User: The target is UPF0235 protein BHW56_01470 from Alphaproteobacteria.

Target sequence: MFYDTVAEGYVLRIRVTPNASKCGVSGTFSDSIGAVFLKISLISVPEKGKANQELIKYLAKTLHENKGSFSLLSGETDRCKKIFLQTAHSPETEEKLRQMEKMS

Starting nanobody: QVQLQESGGGLVQPGGSLRLSCIASGRTSSINQMGWFRQVPGKERTFVSGILLSINYAYYVNSVKGRFTISRDRAKNTVYLQMNSLKPEDTAVYYCAAGKKYSGWDYWGQGTQVTVSS

Predicted starting complex, target first:
């Protein structure tokens, strides 16, 4: 799964593709040690602030969460990001997260 | 403006331990996370460990899990990196970093040298 459940929410593993024609989930990716990332295409150029803002906006809309509930954590690279979502654990939110893996 | 000051680097034998400290000062109320990066000459800085300050959530690059522990002292605006079971490949300049909620890592220290050699 591309997410981990933690004490006050979820940590999401995201691999971004900038300069796309459309914003949205474009599949999943597994790295060499088995970590699963959700692939998300972004329209923004790879300028740091723009891509991050677009990513947060997309996640907030898709998961029906406030943008203020998201924090960008460090990733291994500019394209592989970890995002913390601060929210109460719920079966509804976890179902939305699982459904995102099926988008392509 | 936020200023970060590292300390605690030095020379240690393989298998040894060091504890790095980073004190944040200035406009620290906007900082959401603090952490550590390291850099070997001729290579890019790479992530080592971070901590989300609001919930004390610690996270690590895989190569240091189980050996390094990040922690914080809220009263002193300080984070620590306890480095145990040090290996020669841990030799690097270690940088403290801090960031705002949506921007990743905005502020950087000057670095402290860690050398693991027999």

Advisor: Every structure and outcome here is a computational prediction, not a measurement.

User: Y59H/G104R would impair recognition of the target. True?

Advisor: True, predicted recognition is severely impaired. In the starting binder, Y59 in CDR2 rests against target L73 and S74 and hydrogen-bonds to the S74 backbone, while G104 in CDR3 makes no steady contact. The variant has no reliable pose, and the two substitutions' effects cannot be separated.

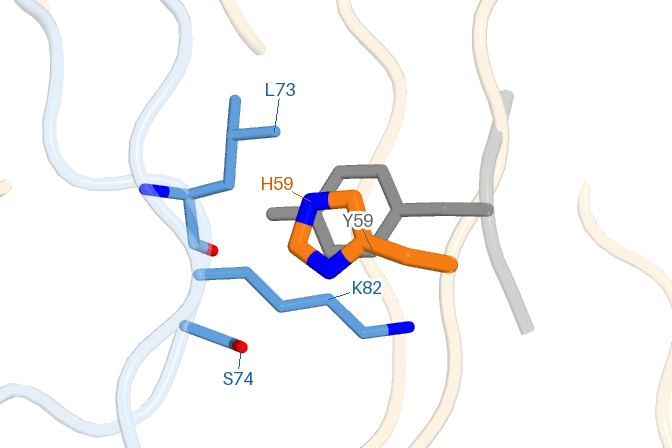
Y59H beside target L73, S74 and K82, with the old side chain gray, the new one orange and target residues blue. Each close-up shows one of several predicted models, with close polar atoms joined by dashes; the discussion ignores those that don't recur across predictions.

User: Does G104T strengthen or weaken the complex?

Advisor: It greatly weakens the modelled complex, leaving no dependable pose. Since the glycine has no steady contact to lose, CDR3 may need its flexibility or lack room for a branched side chain.

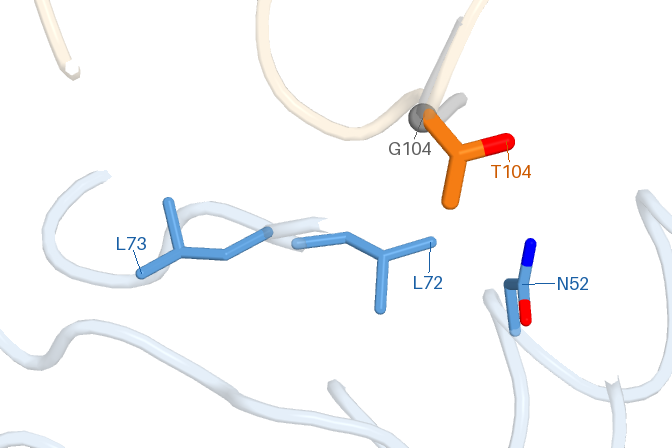
G104T, laid onto the earlier design's pose, with target N52, L72 and L73.

User: Is Y57D an upgrade?

Advisor: No, a large predicted downgrade. Y57 in CDR2 lies on a hydrophobic patch of target V6, V11 and L73. The variant cannot be placed confidently, but a short, charged aspartate probably covers that patch poorly.

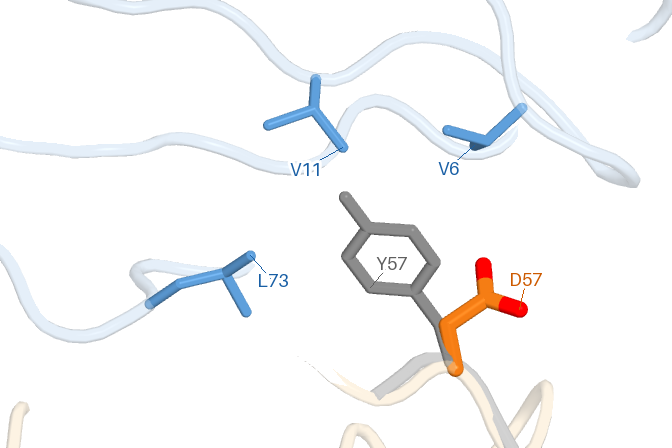
Y57D, superimposed on the earlier design's pose, with target V6, V11 and L73.

User: What does S103H do to affinity?

Advisor: It lowers the expected affinity. This CDR3 serine has no consistent target contact and the variant's placement is uncertain, so contacts do not explain the loss.

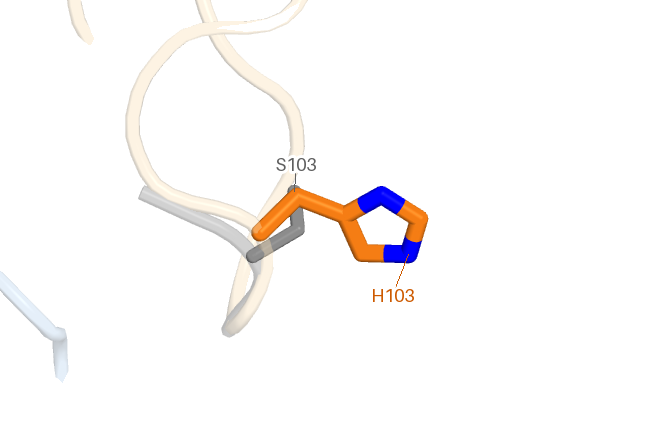
S103H, with no target residue close enough to draw.

User: How does Y102D fare against the current lead?

Advisor: It is predicted to fare worse. Y102 in CDR3 leans on target K67 and hydrogen-bonds to the backbones of K67 and G68. Aspartate might seem a good partner for lysine, but no reliable pose emerges, perhaps because it lacks the ring's reach and packing surface.

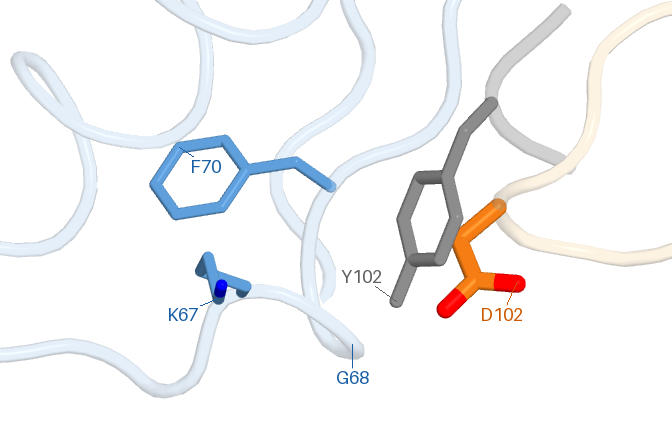
Y102D near target K67, G68 and F70.

User: Is N32H/Y59N harmful or helpful?

Advisor: Harmful, in the prediction. It replaces both N32 in CDR1, which hydrogen-bonds to target S71, and the tyrosine lying against target L73 and S74. The resulting pose is uncertain, and this pair alone cannot show which substitution is responsible.

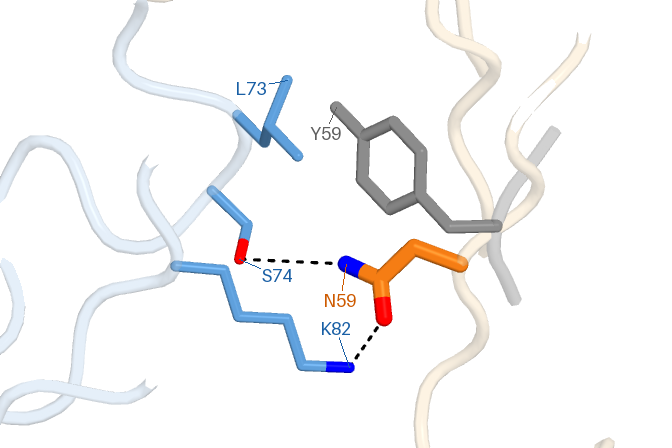
The Y59N part of the pair, with target L73, S74 and K82.

User: K101N would impair recognition. True?

Advisor: True, computed recognition falls sharply. K101 in CDR3 contacts target S71, hydrogen-bonds to the G68 backbone and pairs backbone to backbone with L72. Asparagine yields no trustworthy pose, suggesting that lysine's length or charge matters.

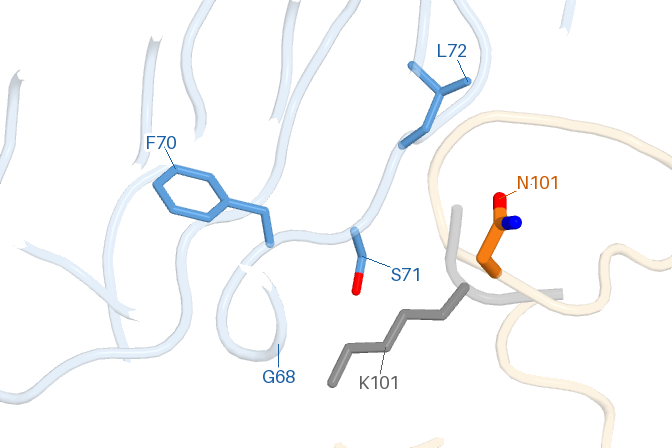
K101N, laid onto the earlier design's pose, with target G68, F70, S71 and L72.

User: Does Y59N alone strengthen or weaken the complex?

Advisor: Neither, by prediction, so the starting design remains the current lead. Asparagine gives up packing against target L73 and S74, but hydrogen-bonds to S74 and K82 and rests against K82. Binder I55 also reaches target A7, and binder N62 engages target D31 and I33. These gains may offset the lost ring. The result points to N32H, alone or in combination, as the earlier pair's problem.

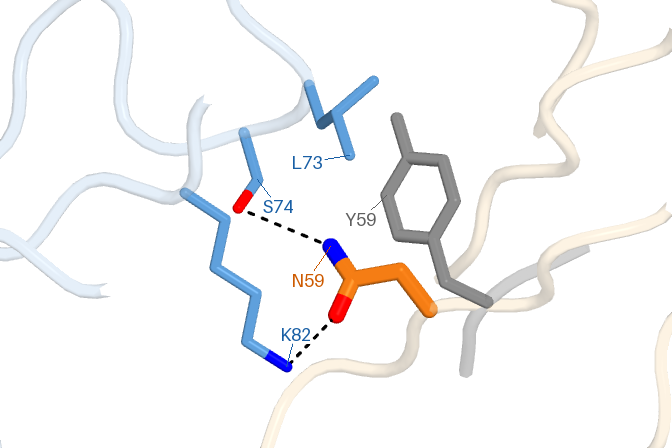
Y59N alone, with target L73, S74 and K82.

User: Is Q33I an upgrade?

Advisor: Yes, a predicted upgrade, and it becomes the current lead. Q33 in CDR1 hydrogen-bonds to the backbone of target L72, whereas isoleucine only grazes L72 and L73. Binder Y59 gains a hydrogen bond to the target L73 backbone, while framework F47 loses contact with target S74. A nonpolar side chain may suit these leucines better, even at the cost of a hydrogen bond.

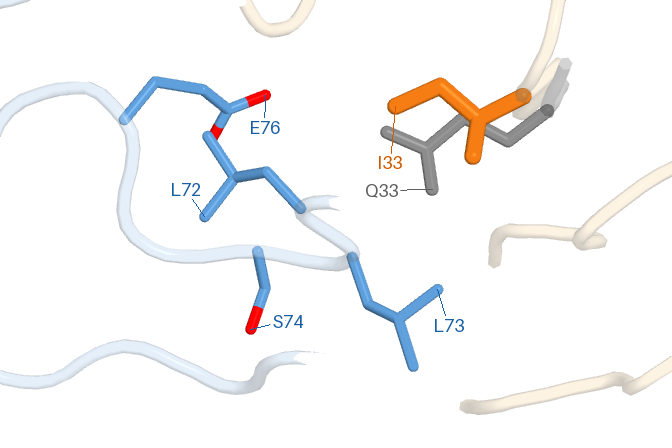
Q33I near target L72, L73, S74 and E76.

User: What does Y57S do to affinity?

Advisor: It lowers predicted affinity steeply, and the pose becomes uncertain. Serine is uncharged, so losing the ring's coverage of target V6, V11 and L73 seems damaging even without aspartate's charge.

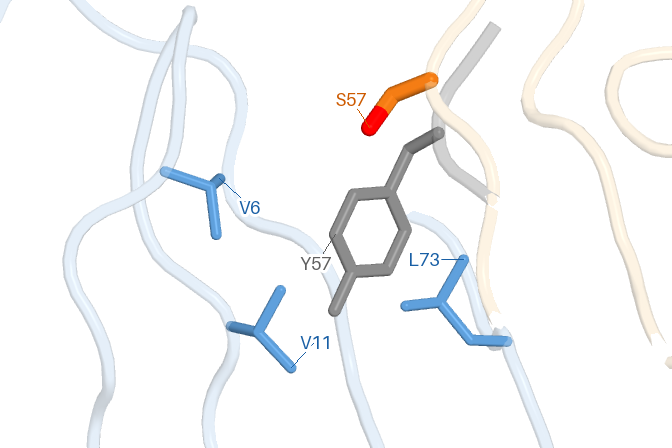
Y57S with target V6, V11 and L73.

User: How does Y102H/G104S fare against the current lead?

Advisor: It fares better in the prediction, and both substitutions carry forward. In the Q33I design, binder Y102 touches target I56 and hydrogen-bonds to the K67 backbone; histidine instead sits against target G68. Binder G104 only brushes target L72, whereas serine meets target E76.

Elsewhere, binder I55 gains packing with target V6 and A7, and binder Y59 with target S74, though binder K101 loses its backbone bond to target L72. CDR3 appears to settle differently, but neither substitution can take the credit alone.

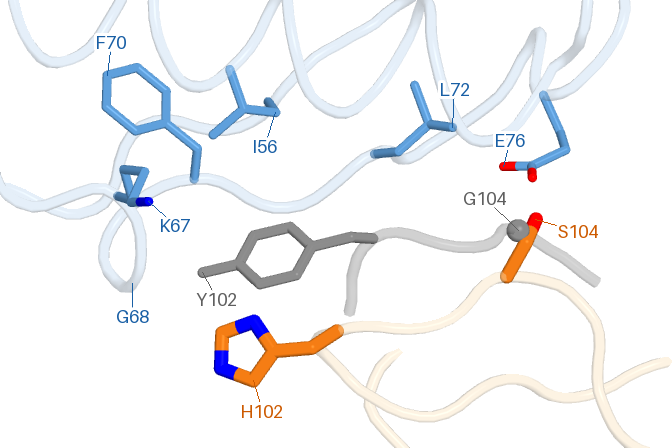
Y102H/G104S with target I56, K67, G68, F70, L72 and E76.

User: Is K101S harmful or helpful?

Advisor: Very harmful to the modelled complex. In the current lead, K101 hydrogen-bonds to target Q86 and the G68 backbone, while serine merely skims target F70 and S71. Like asparagine, it is probably too short to reach lysine's partners, and it also lacks the charge.

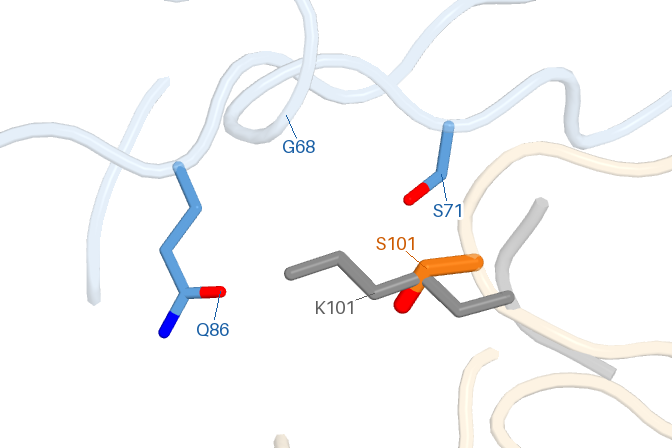
K101S with target G68, S71 and Q86.

User: Y57M would impair recognition. True?

Advisor: True, recognition is expected to suffer badly, and no dependable pose remains. Methionine is nonpolar, so hydrophobicity alone seems insufficient for target V6, V11 and L73. Tyrosine's broad, rigid ring may be what fits.

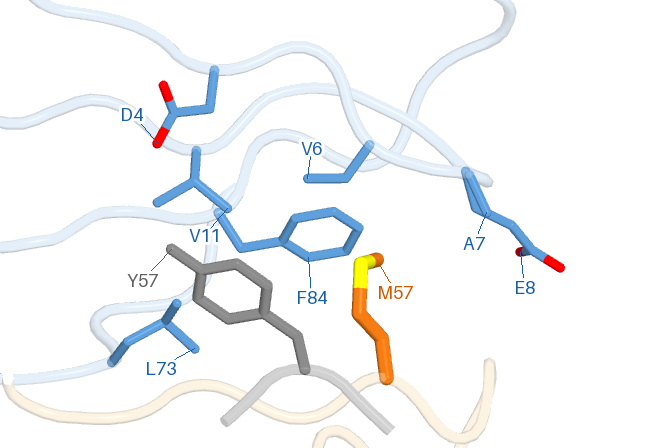
Y57M amid target D4, V6, A7, E8, V11, L73 and F84.

User: Does Y57K strengthen or weaken the complex?

Advisor: It weakens the predicted complex greatly, again leaving the placement uncertain. Lysine has length but no flat face, and its charge probably suits the patch of target V6, V11 and L73 poorly.

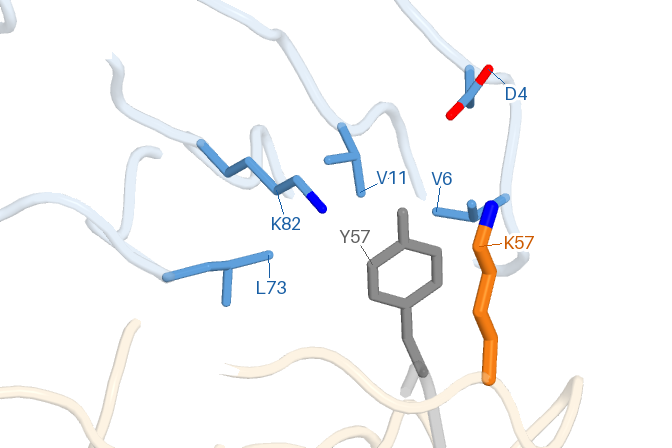
Y57K with target D4, V6, V11, L73 and K82.

User: Is Y59D an upgrade?

Advisor: No, a major predicted downgrade. Binder Y59 now lies against target L73, S74 and K82 and hydrogen-bonds to the L73 backbone. Aspartate bonds to target S74 and forms a salt bridge with K82, but loses L73, and binder K65 comes close to the similarly positive target K82. Lost packing, repulsion and the cost of desolvating a charge may outweigh the salt bridge. Uncharged asparagine is tolerated here, though in the starting design.

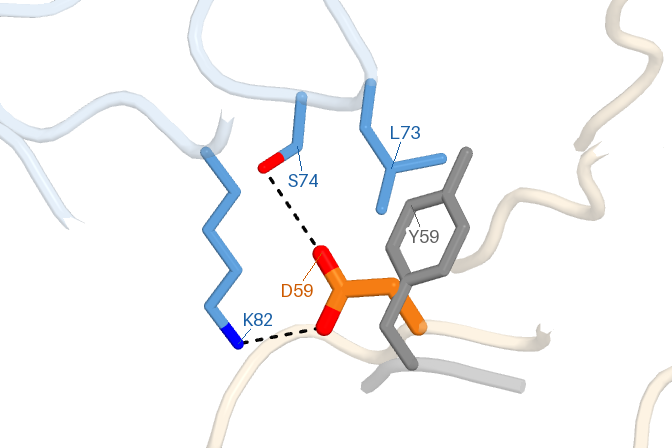
Y59D beside target L73, S74 and K82.

User: What does G99A do to affinity?

Advisor: It raises predicted affinity, and this variant becomes the current lead. Neither residue at this CDR3 position contacts the target steadily, but binder I33 now packs against target L73. The benefit is probably indirect, perhaps from alanine restricting the loop or supporting neighboring side chains.

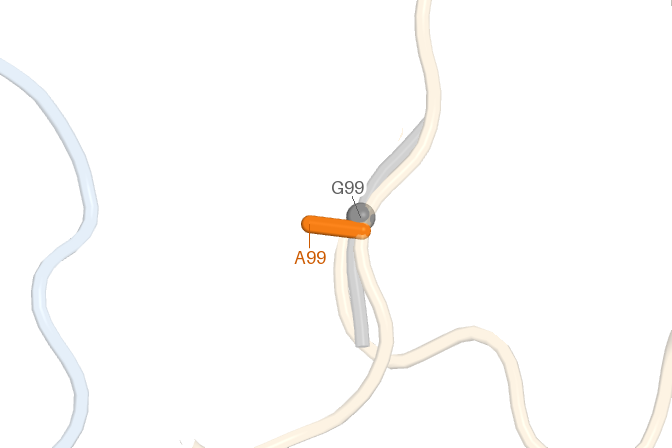
G99A, with no target residue near enough to show.

User: How does Y59F fare against the current lead?

Advisor: Far worse, as modelled. Phenylalanine keeps the packing against target L73 and S74, but loses the L73 backbone hydrogen bond and the K82 contact. Binder K65 again approaches target K82. Only a hydroxyl is removed, so, taken with asparagine and aspartate, this suggests the position prefers an uncharged side chain that can donate a hydrogen bond.

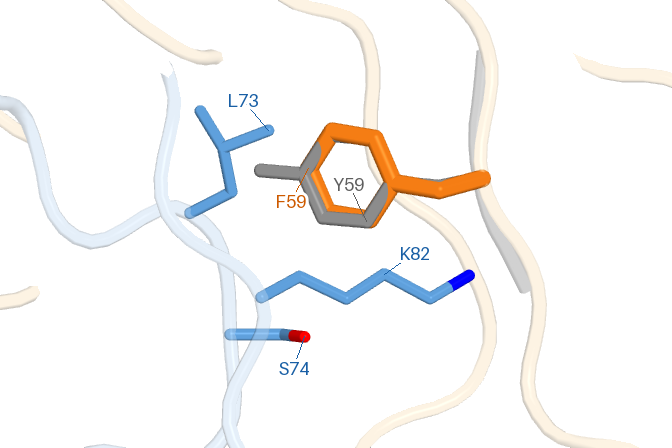
Y59F beside target L73, S74 and K82.

User: Is L52F harmful or helpful?

Advisor: It is predicted to be very harmful. L52 in CDR2 nestles against target L73 and F84. With phenylalanine the binder has no convincing pose, possibly because the larger ring crowds a space that fits leucine.

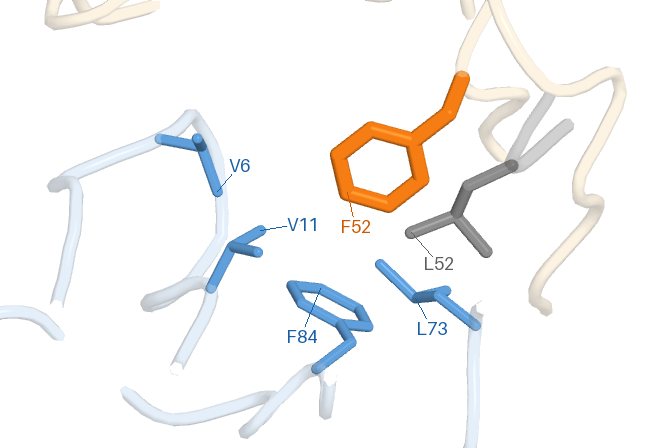
L52F with target V6, V11, L73 and F84.

User: Which design is best overall?

Advisor: The one carrying Q33I/G99A/Y102H/G104S, which has a confident modelled interface and is predicted to be far better than the start.

Its sequence: QVQLQESGGGLVQPGGSLRLSCIASGRTSSINIMGWFRQVPGKERTFVSGILLSINYAYYVNSVKGRFTISRDRAKNTVYLQMNSLKPEDTAVYYCAAAKKHSSWDYWGQGTQVTVSS

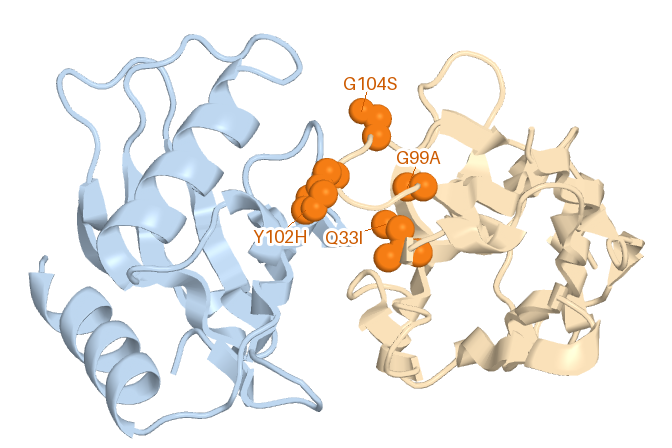
The whole final complex, with the target pale blue, the binder pale orange and side chains that differ from the start as orange spheres.

User: What does this target want from a binder?

Advisor: The predictions favor well-fitted hydrophobic coverage of target V6, V11, L73 and F84, supplied by binder I33, L52, I55 and Y57. Binder position 57 prefers tyrosine to every alternative tried, and 52 prefers leucine to a bulkier ring. Tyrosine at 59 combines packing with a hydrogen bond to the target L73 backbone.

Around that core, they favor hydrogen bonds: from the long binder K101 to target Q86, from binder H102 to the target G68 and F70 backbones, and from the small binder S104 to target E76, with H102 and S104 supported only as a pair. Framework N62 bonds to target D31 and joins framework K65 against target I33. Alanine at binder position 99 appears to help indirectly.

On the binder, the predictions argue against shortening K101, aspartate or phenylalanine at 59, aspartate at 102, threonine at 104, and histidine at 103 or probably 32. Even positions with no steady target contact need care, and a new salt bridge need not repay the contacts it displaces.